Designing a minibinder against RNA-binding protein YhbY

The target is the bacterial RNA-binding protein YhbY: MKLSSKQRKYLETLAHDLEPMVRIGKGGVTPTLIQSVIDNLKAQELVKVKILDNASVEKEDVADVLVEHADCTLVRIIGRVLILFRPKDEEKKRRIVLPADHEAD

The starting minibinder is: GISAEESERRFLKAFVKYMKKLRRAKSEEEMERLLEEFRREMEEAMESADFSSSSGSYPADEEENREISESYLEILELYFERRREKLRRQ

Backbone model:
Amino acid sequence: MKLSSKQRKYLETLAHDLEPMVRIGKGGVTPTLIQSVIDNLKAQELVKVKILDNASVEKEDVADVLVEHADCTLVRIIGRVLILFRPKDEEKKRRIVLPADHEAD
Amino acid sequence: GISAEESERRFLKAFVKYMKKLRRAKSEEEMERLLEEFRREMEEAMESADFSSSSGSYPADEEENREISESYLEILELYFERRREKLRRQ
Repeated sequence: MKLSSKQRKYLETLAHDLEPMVRIGKGGVTPTLIQSVIDNLKAQELVKVKILDNASVEKEDVADVLVEHADCTLVRIIGRVLILFRPKDEEKKRRIVLPADHEAD
Repeated sequence: GISAEESERRFLKAFVKYMKKLRRAKSEEEMERLLEEFRREMEEAMESADFSSSSGSYPADEEENREISESYLEILELYFERRREKLRRQ
């Protein structure tokens, strides 16, 4: 999914008050961690993932893995926090409605 | 050798590299070669890690490193099967 600059800013604003629901520690990216991200995205559509200080992984690599395996979009990386977005497949069930993107494209 | 932390970074780097190559692969034969290359690169990163001299390592540190490596192998093998199935539908 491709997000316009306007859409990214909107999602960042929504994410501001969210708690990081998933944390990546010394074990790195595991199947259990990926499944936790998937479950949180299905429930919330917008999720923060925090890379703890004891994790020896690069945030861009983590983002690449999660985008591919959780089938989501990277909104932004702020420090050691990844903001991820996956809207529900059924439009009627979506919690988050993105602003129109006709100008940004 | 390299430190345990550096080997963990290499595991993820290798995983990302081969995930992207598998996404672009156009035949099952290419996919099989990529998976074998990934396994070899993971083994080399494990063998390069020095748990005995510079890190003051314990058996638990080496075992933890192996478990992390096996986790990345498991994830890529699942990804491989998903991509293979998608390729077969075309």

Every structure and effect described here is computed by a predictive model, not measured.

Q: Would I75P make the binder hold the target any differently from the starting design?

A: Yes, it is predicted to bind more weakly. Binder I75, in helix 3, rests against target T30, P31, I34 and H69, and the proline version cannot be placed reliably. Proline lacks a backbone amide hydrogen and probably distorts the helix. The starting design remains the incumbent.

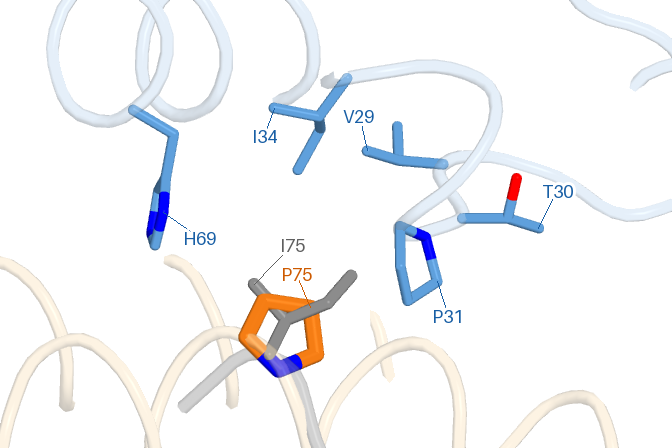
I75P is overlaid on the earlier pose beside target V29, T30, P31, I34 and H69, with the old side chain gray, the new orange and target residues blue. Here and below, any dashes link polar atoms that lie close in one sampled model; the text follows the consensus of the predictions, so the two can differ.

Q: Explain how E5G+R82D changes binding.

A: It erodes predicted binding. Binder E5, in helix 1, lies against target S56, while R82, in helix 3, grazes target H69. The variant has no dependable bound structure, so contacts cannot show which swap is responsible. Neither is kept.

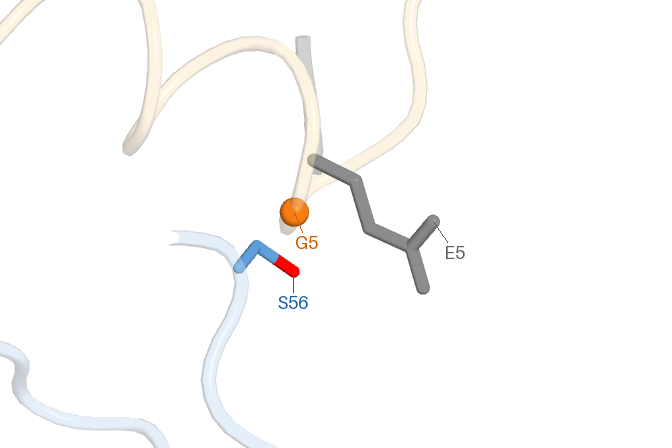
E5G is overlaid on the earlier pose near target S56.

Q: True or false: the S71N design binds less tightly than the incumbent.

A: False; it is predicted to bind far more tightly. In binder helix 3, serine only brushes target V29, T30 and P31, whereas asparagine settles against T30 and P31. Binder R9, E74 and I75 also gain contacts with target S56, P31 and V29, respectively. The longer polar side chain may fill this edge of the interface better. This design becomes the incumbent.

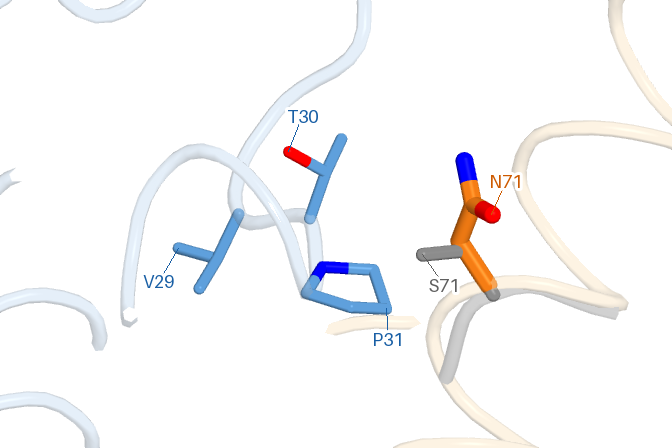
S71N is shown with target V29, T30 and P31.

Q: Is A49L deleterious to binding?

A: No, it is modelled as neutral. Neither side chain at this binder loop position holds a contact with the target. Elsewhere, binder R9 gains a backbone hydrogen bond with target S56, and binder E64 stops resting on target K26. The swap is dropped.

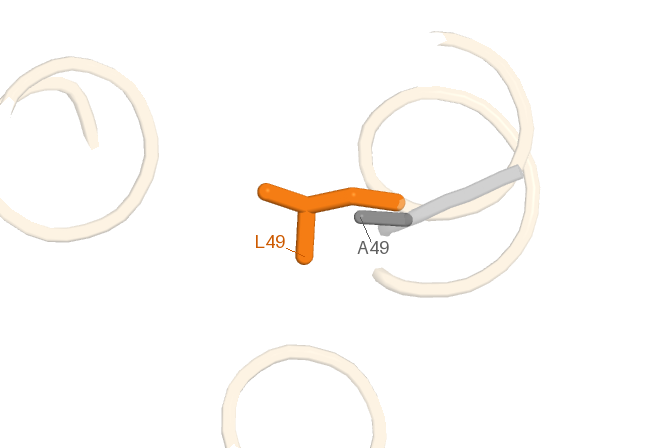
A49L is shown, with no target residue close enough to draw.

Q: Would L12N leave the design binding any differently from the incumbent?

A: Yes, predicted binding is far weaker. Binder L12, in helix 1, nestles against target V57 and D61; with asparagine, no convincing complex emerges. A polar amide probably suits this tucked-in position poorly, since it must shed water and offers little hydrophobic surface. L12 stays.

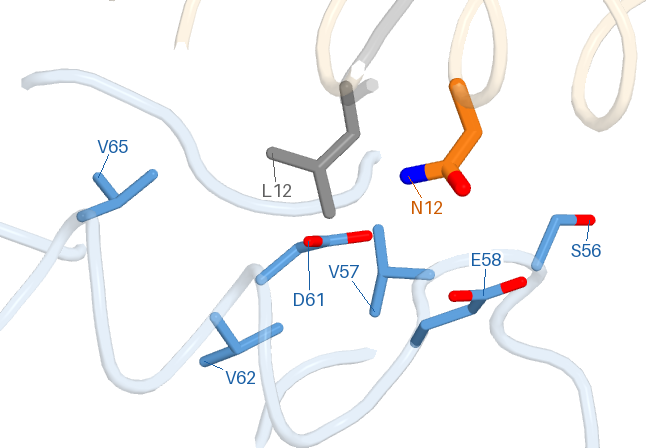
L12N is shown with target S56, V57, E58, D61, V62 and V65.

Q: Briefly, how does E8R+R23K change binding?

A: It boosts predicted binding. In binder helix 1, E8 skims target K26 and S56, while R8 leans on K26 despite their like charges. Binder K23 keeps the salt bridge R23 makes with target E68 and fits more closely against it. Binder D61 gains a salt bridge to target K26, though binder M19, N71 and I75 lose some packing. Neither swap can be credited alone, and both join S71N in the new incumbent.

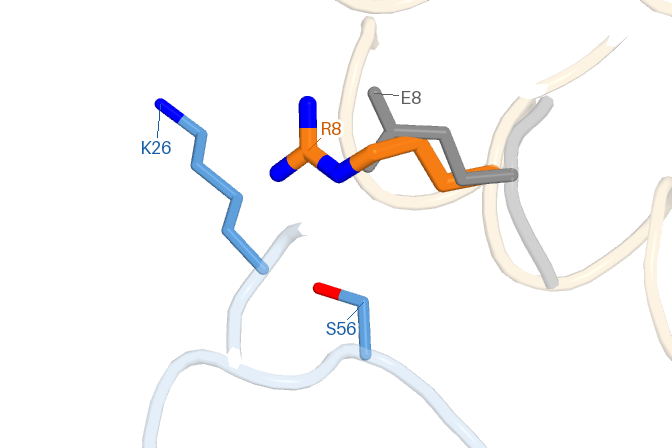
E8R is shown with target K26 and S56.

Q: True or false: K23I+Y72D binds less tightly than the incumbent.

A: True, and the predicted loss is large. Binder K23 pairs with target E68, and Y72, in helix 3, covers target V29 and hydrogen-bonds to its backbone. The variant finds no trustworthy placement. Isoleucine cannot form a salt bridge and aspartate lacks tyrosine's ring and reach, so either swap could be responsible. Both are discarded.

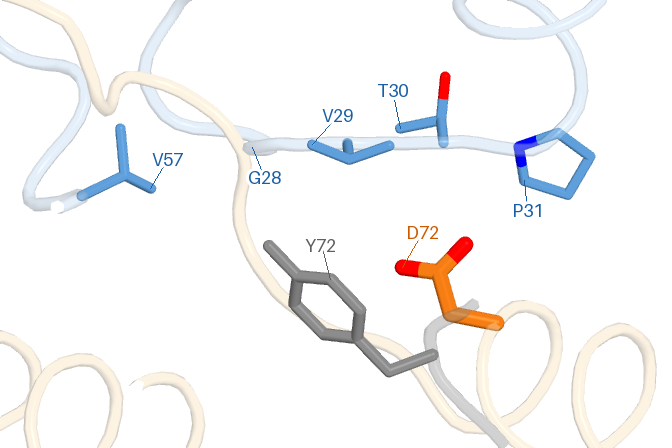
Y72D is overlaid on the earlier pose beside target G28, V29, T30, P31 and V57.

Q: Is E5G on its own deleterious to binding?

A: No, its computed effect is neutral. Glutamate and glycine alike only graze target S56. Binder R8 shifts from target K26 to S56, binder L12 reaches target V62, and binder D61 loses its bridge to K26. This points to R82D as the trouble in E5G+R82D, although the incumbent has since changed. E5 stays.

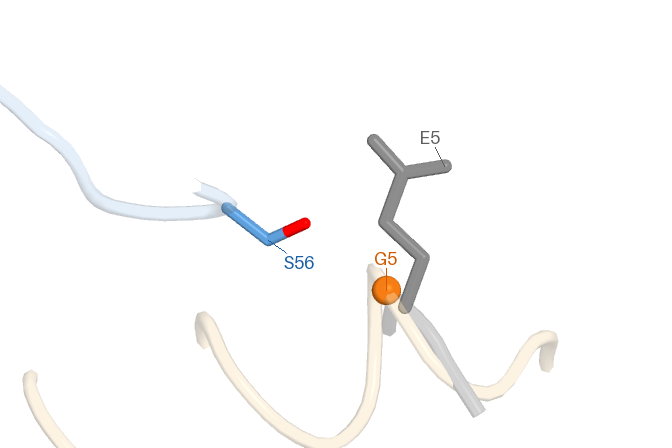
E5G is shown with target S56.

Q: Would A60G alter how strongly the incumbent binds?

A: No, predicted binding is essentially unchanged. This binder loop residue has no lasting target contact as either alanine or glycine. Added packing of binder K13 against target D61 and binder M19 against target H69 brings no evident benefit. The incumbent stands.

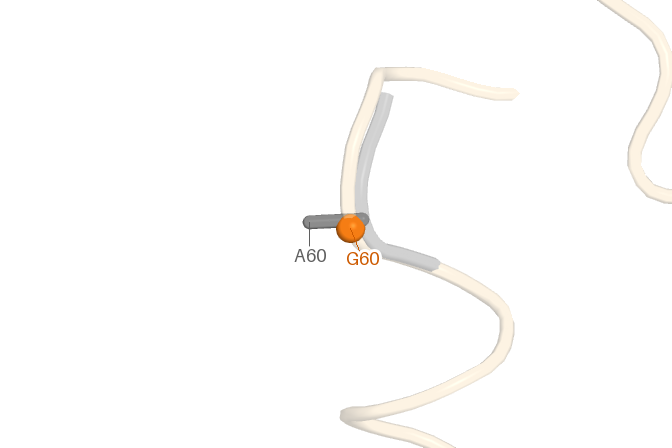
A60G is shown, with no target residue near enough to include.

Q: What does I75V+R82Q do to binding?

A: It erodes modelled binding. The shorter V75 in binder helix 3 still meets target P31 and I34 but loses T30, and Q82 gives up the hydrogen bond from R82 to target H69. Reduced packing or the loss of positive charge could contribute. A new salt bridge from binder R9 to target E58 does not compensate, and neither swap is kept.

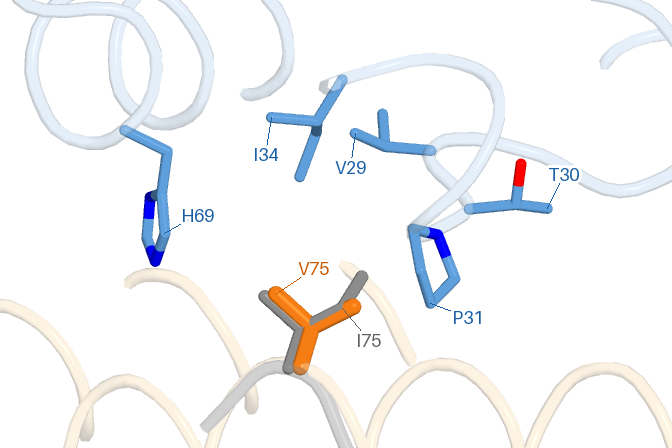
I75V is shown with target V29, T30, P31, I34 and H69.

Q: True or false: R8Y+R9Q binds less tightly than the incumbent.

A: True; it is expected to bind much less tightly. In binder helix 1, Y8 replaces the like-charge encounter with target K26 by a hydrogen bond to its backbone, and lies across K26, S56 and V57. Binder Q9 sits against target S56, which R9 only brushes. Binder D61 loses its bridge to K26, but so it does in the neutral E5G design. The contacts do not explain the drop, and the pair is rejected.

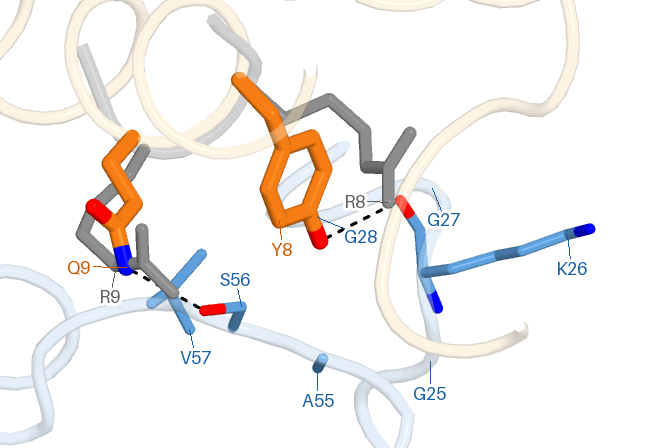
R8Y+R9Q is shown with target G25 through G28 and A55 through V57.

Q: Is E5D+R82K deleterious to binding?

A: No, the pair is predicted to be neutral. Binder D5 hydrogen-bonds to target S56, which E5 hardly reaches, while binder K82 loses the hydrogen bond to target H69. Binder R8 again moves from target K26 to S56. The changes may offset one another, or a positive charge at position 82 may suffice. The incumbent is retained.

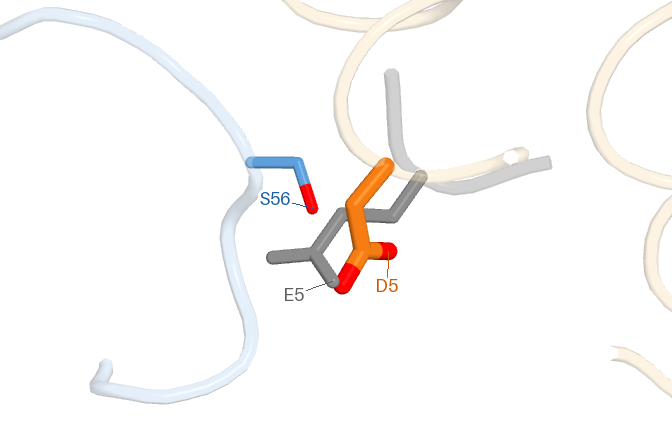
E5D is shown with target S56.

Q: Would R8Y+Y79H bind any differently from the incumbent?

A: Yes, far more weakly in the prediction. Binder R8 lies against target K26, while Y79, in helix 3, hydrogen-bonds to target E68 and rests on E68 and H69. The variant's placement is too uncertain to read. Histidine may be too short to replace tyrosine, but R8Y also features in the large loss with R9Q, so the cause is unresolved. Both swaps are dropped.

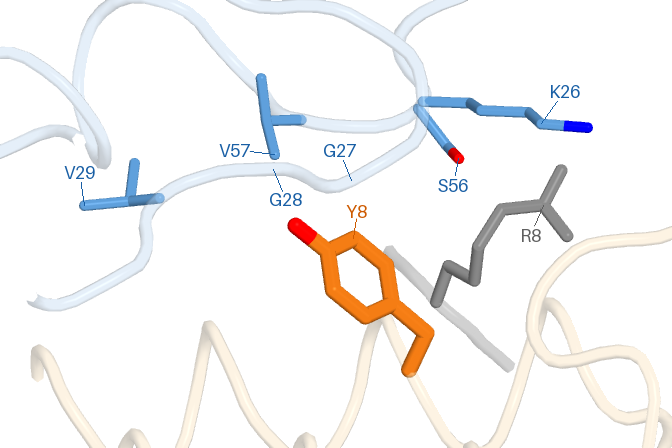
R8Y is shown with target K26 through V29, S56 and V57.

Q: Explain briefly how M19L changes binding.

A: It sharply erodes predicted binding. Binder M19, in helix 1, spans target D64, V65 and E68. Leucine keeps V65 and E68 but trades D64 for H69, and binder K20 also loses its packing against D64. Flexible, unbranched methionine may follow this target helix better than branched leucine can. M19 stays.

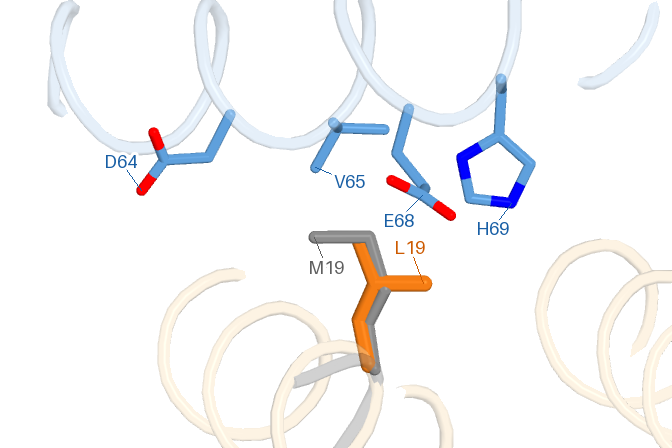
M19L is shown with target D64, V65, E68 and H69.

Q: True or false: the S54E design binds less tightly than the incumbent.

A: False; computed binding is roughly equal. This binder loop position makes no sustained target contact before or after, and the interface is unchanged. The added charge is probably too remote to matter, and the swap is not adopted.

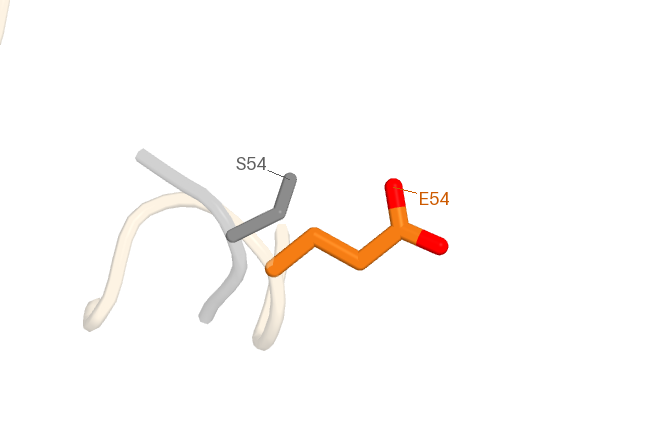
S54E is shown, with no target residue within drawing range.

Q: Is V16A deleterious to binding?

A: Yes, it is predicted to be. Both side chains, in binder helix 1, touch target D61, and binder R9 even gains contacts with target S56 and E58, so the contacts leave the loss unexplained. Alanine may bury less surface or support its neighbours less well. V16 stays.

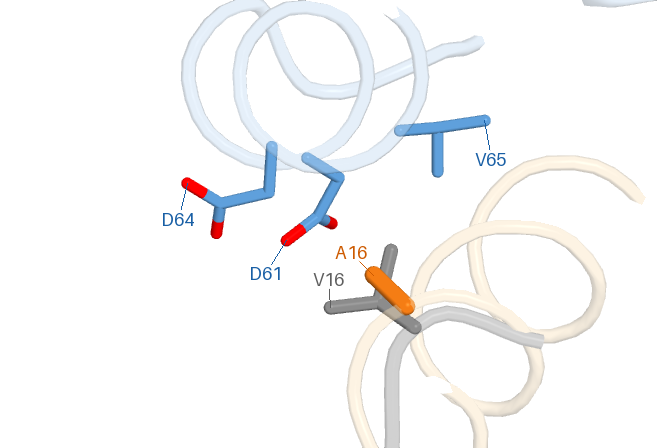
V16A is shown with target D61, D64 and V65.

The best design overall carries E8R+R23K+S71N and has a confidently modelled interface, with predicted binding far stronger than at the start: GISAEESRRRFLKAFVKYMKKLKRAKSEEEMERLLEEFRREMEEAMESADFSSSSGSYPADEEENREISENYLEILELYFERRREKLRRQ

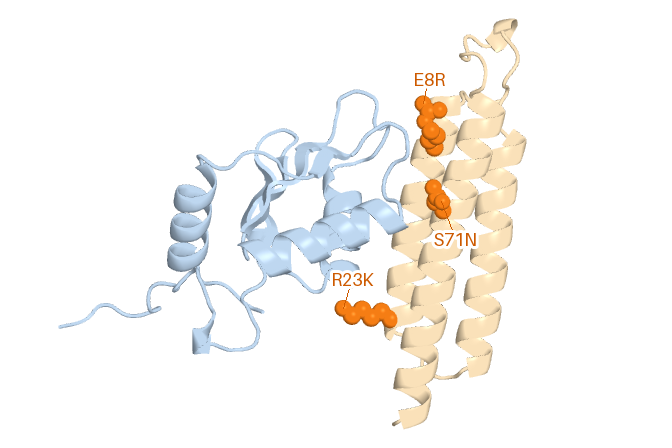
The final complex is shown with the target pale blue, the binder pale orange and the side chains of E8R+R23K+S71N as orange spheres.

Against YhbY, the predictions favor two binder helices with hydrophobic contacts bordered by complementary charges. In helix 1, they prefer leucine at 12 against target V57 and D61, valine over alanine at 16, and methionine over leucine at 19 along target D64, V65 and E68. Binder K13, K20 and K23 pair with target D61, D64 and E68, and binder F15 covers target V65 and H69, though none of these is tested alone. R8 and K23 are supported only as a pair.

In helix 3, the clearest predicted gain comes from asparagine at 71, beside target P31. Binder I75 supplies hydrophobic bulk against target T30, P31 and I34, and binder D61 and E64 offer negative charge to target K26. Binder Y72 and Y79 combine packing with hydrogen bonds to target V29 and E68, respectively, and a positive residue at 82 seems worth keeping, although these three positions are probed only in paired swaps.

The predictions argue against proline at 75, a polar amide at 12, and shrinking or reshaping the central hydrophobic side chains, even by a swap that looks conservative. Changes at binder loop positions 49, 54 and 60 offer no predicted gain.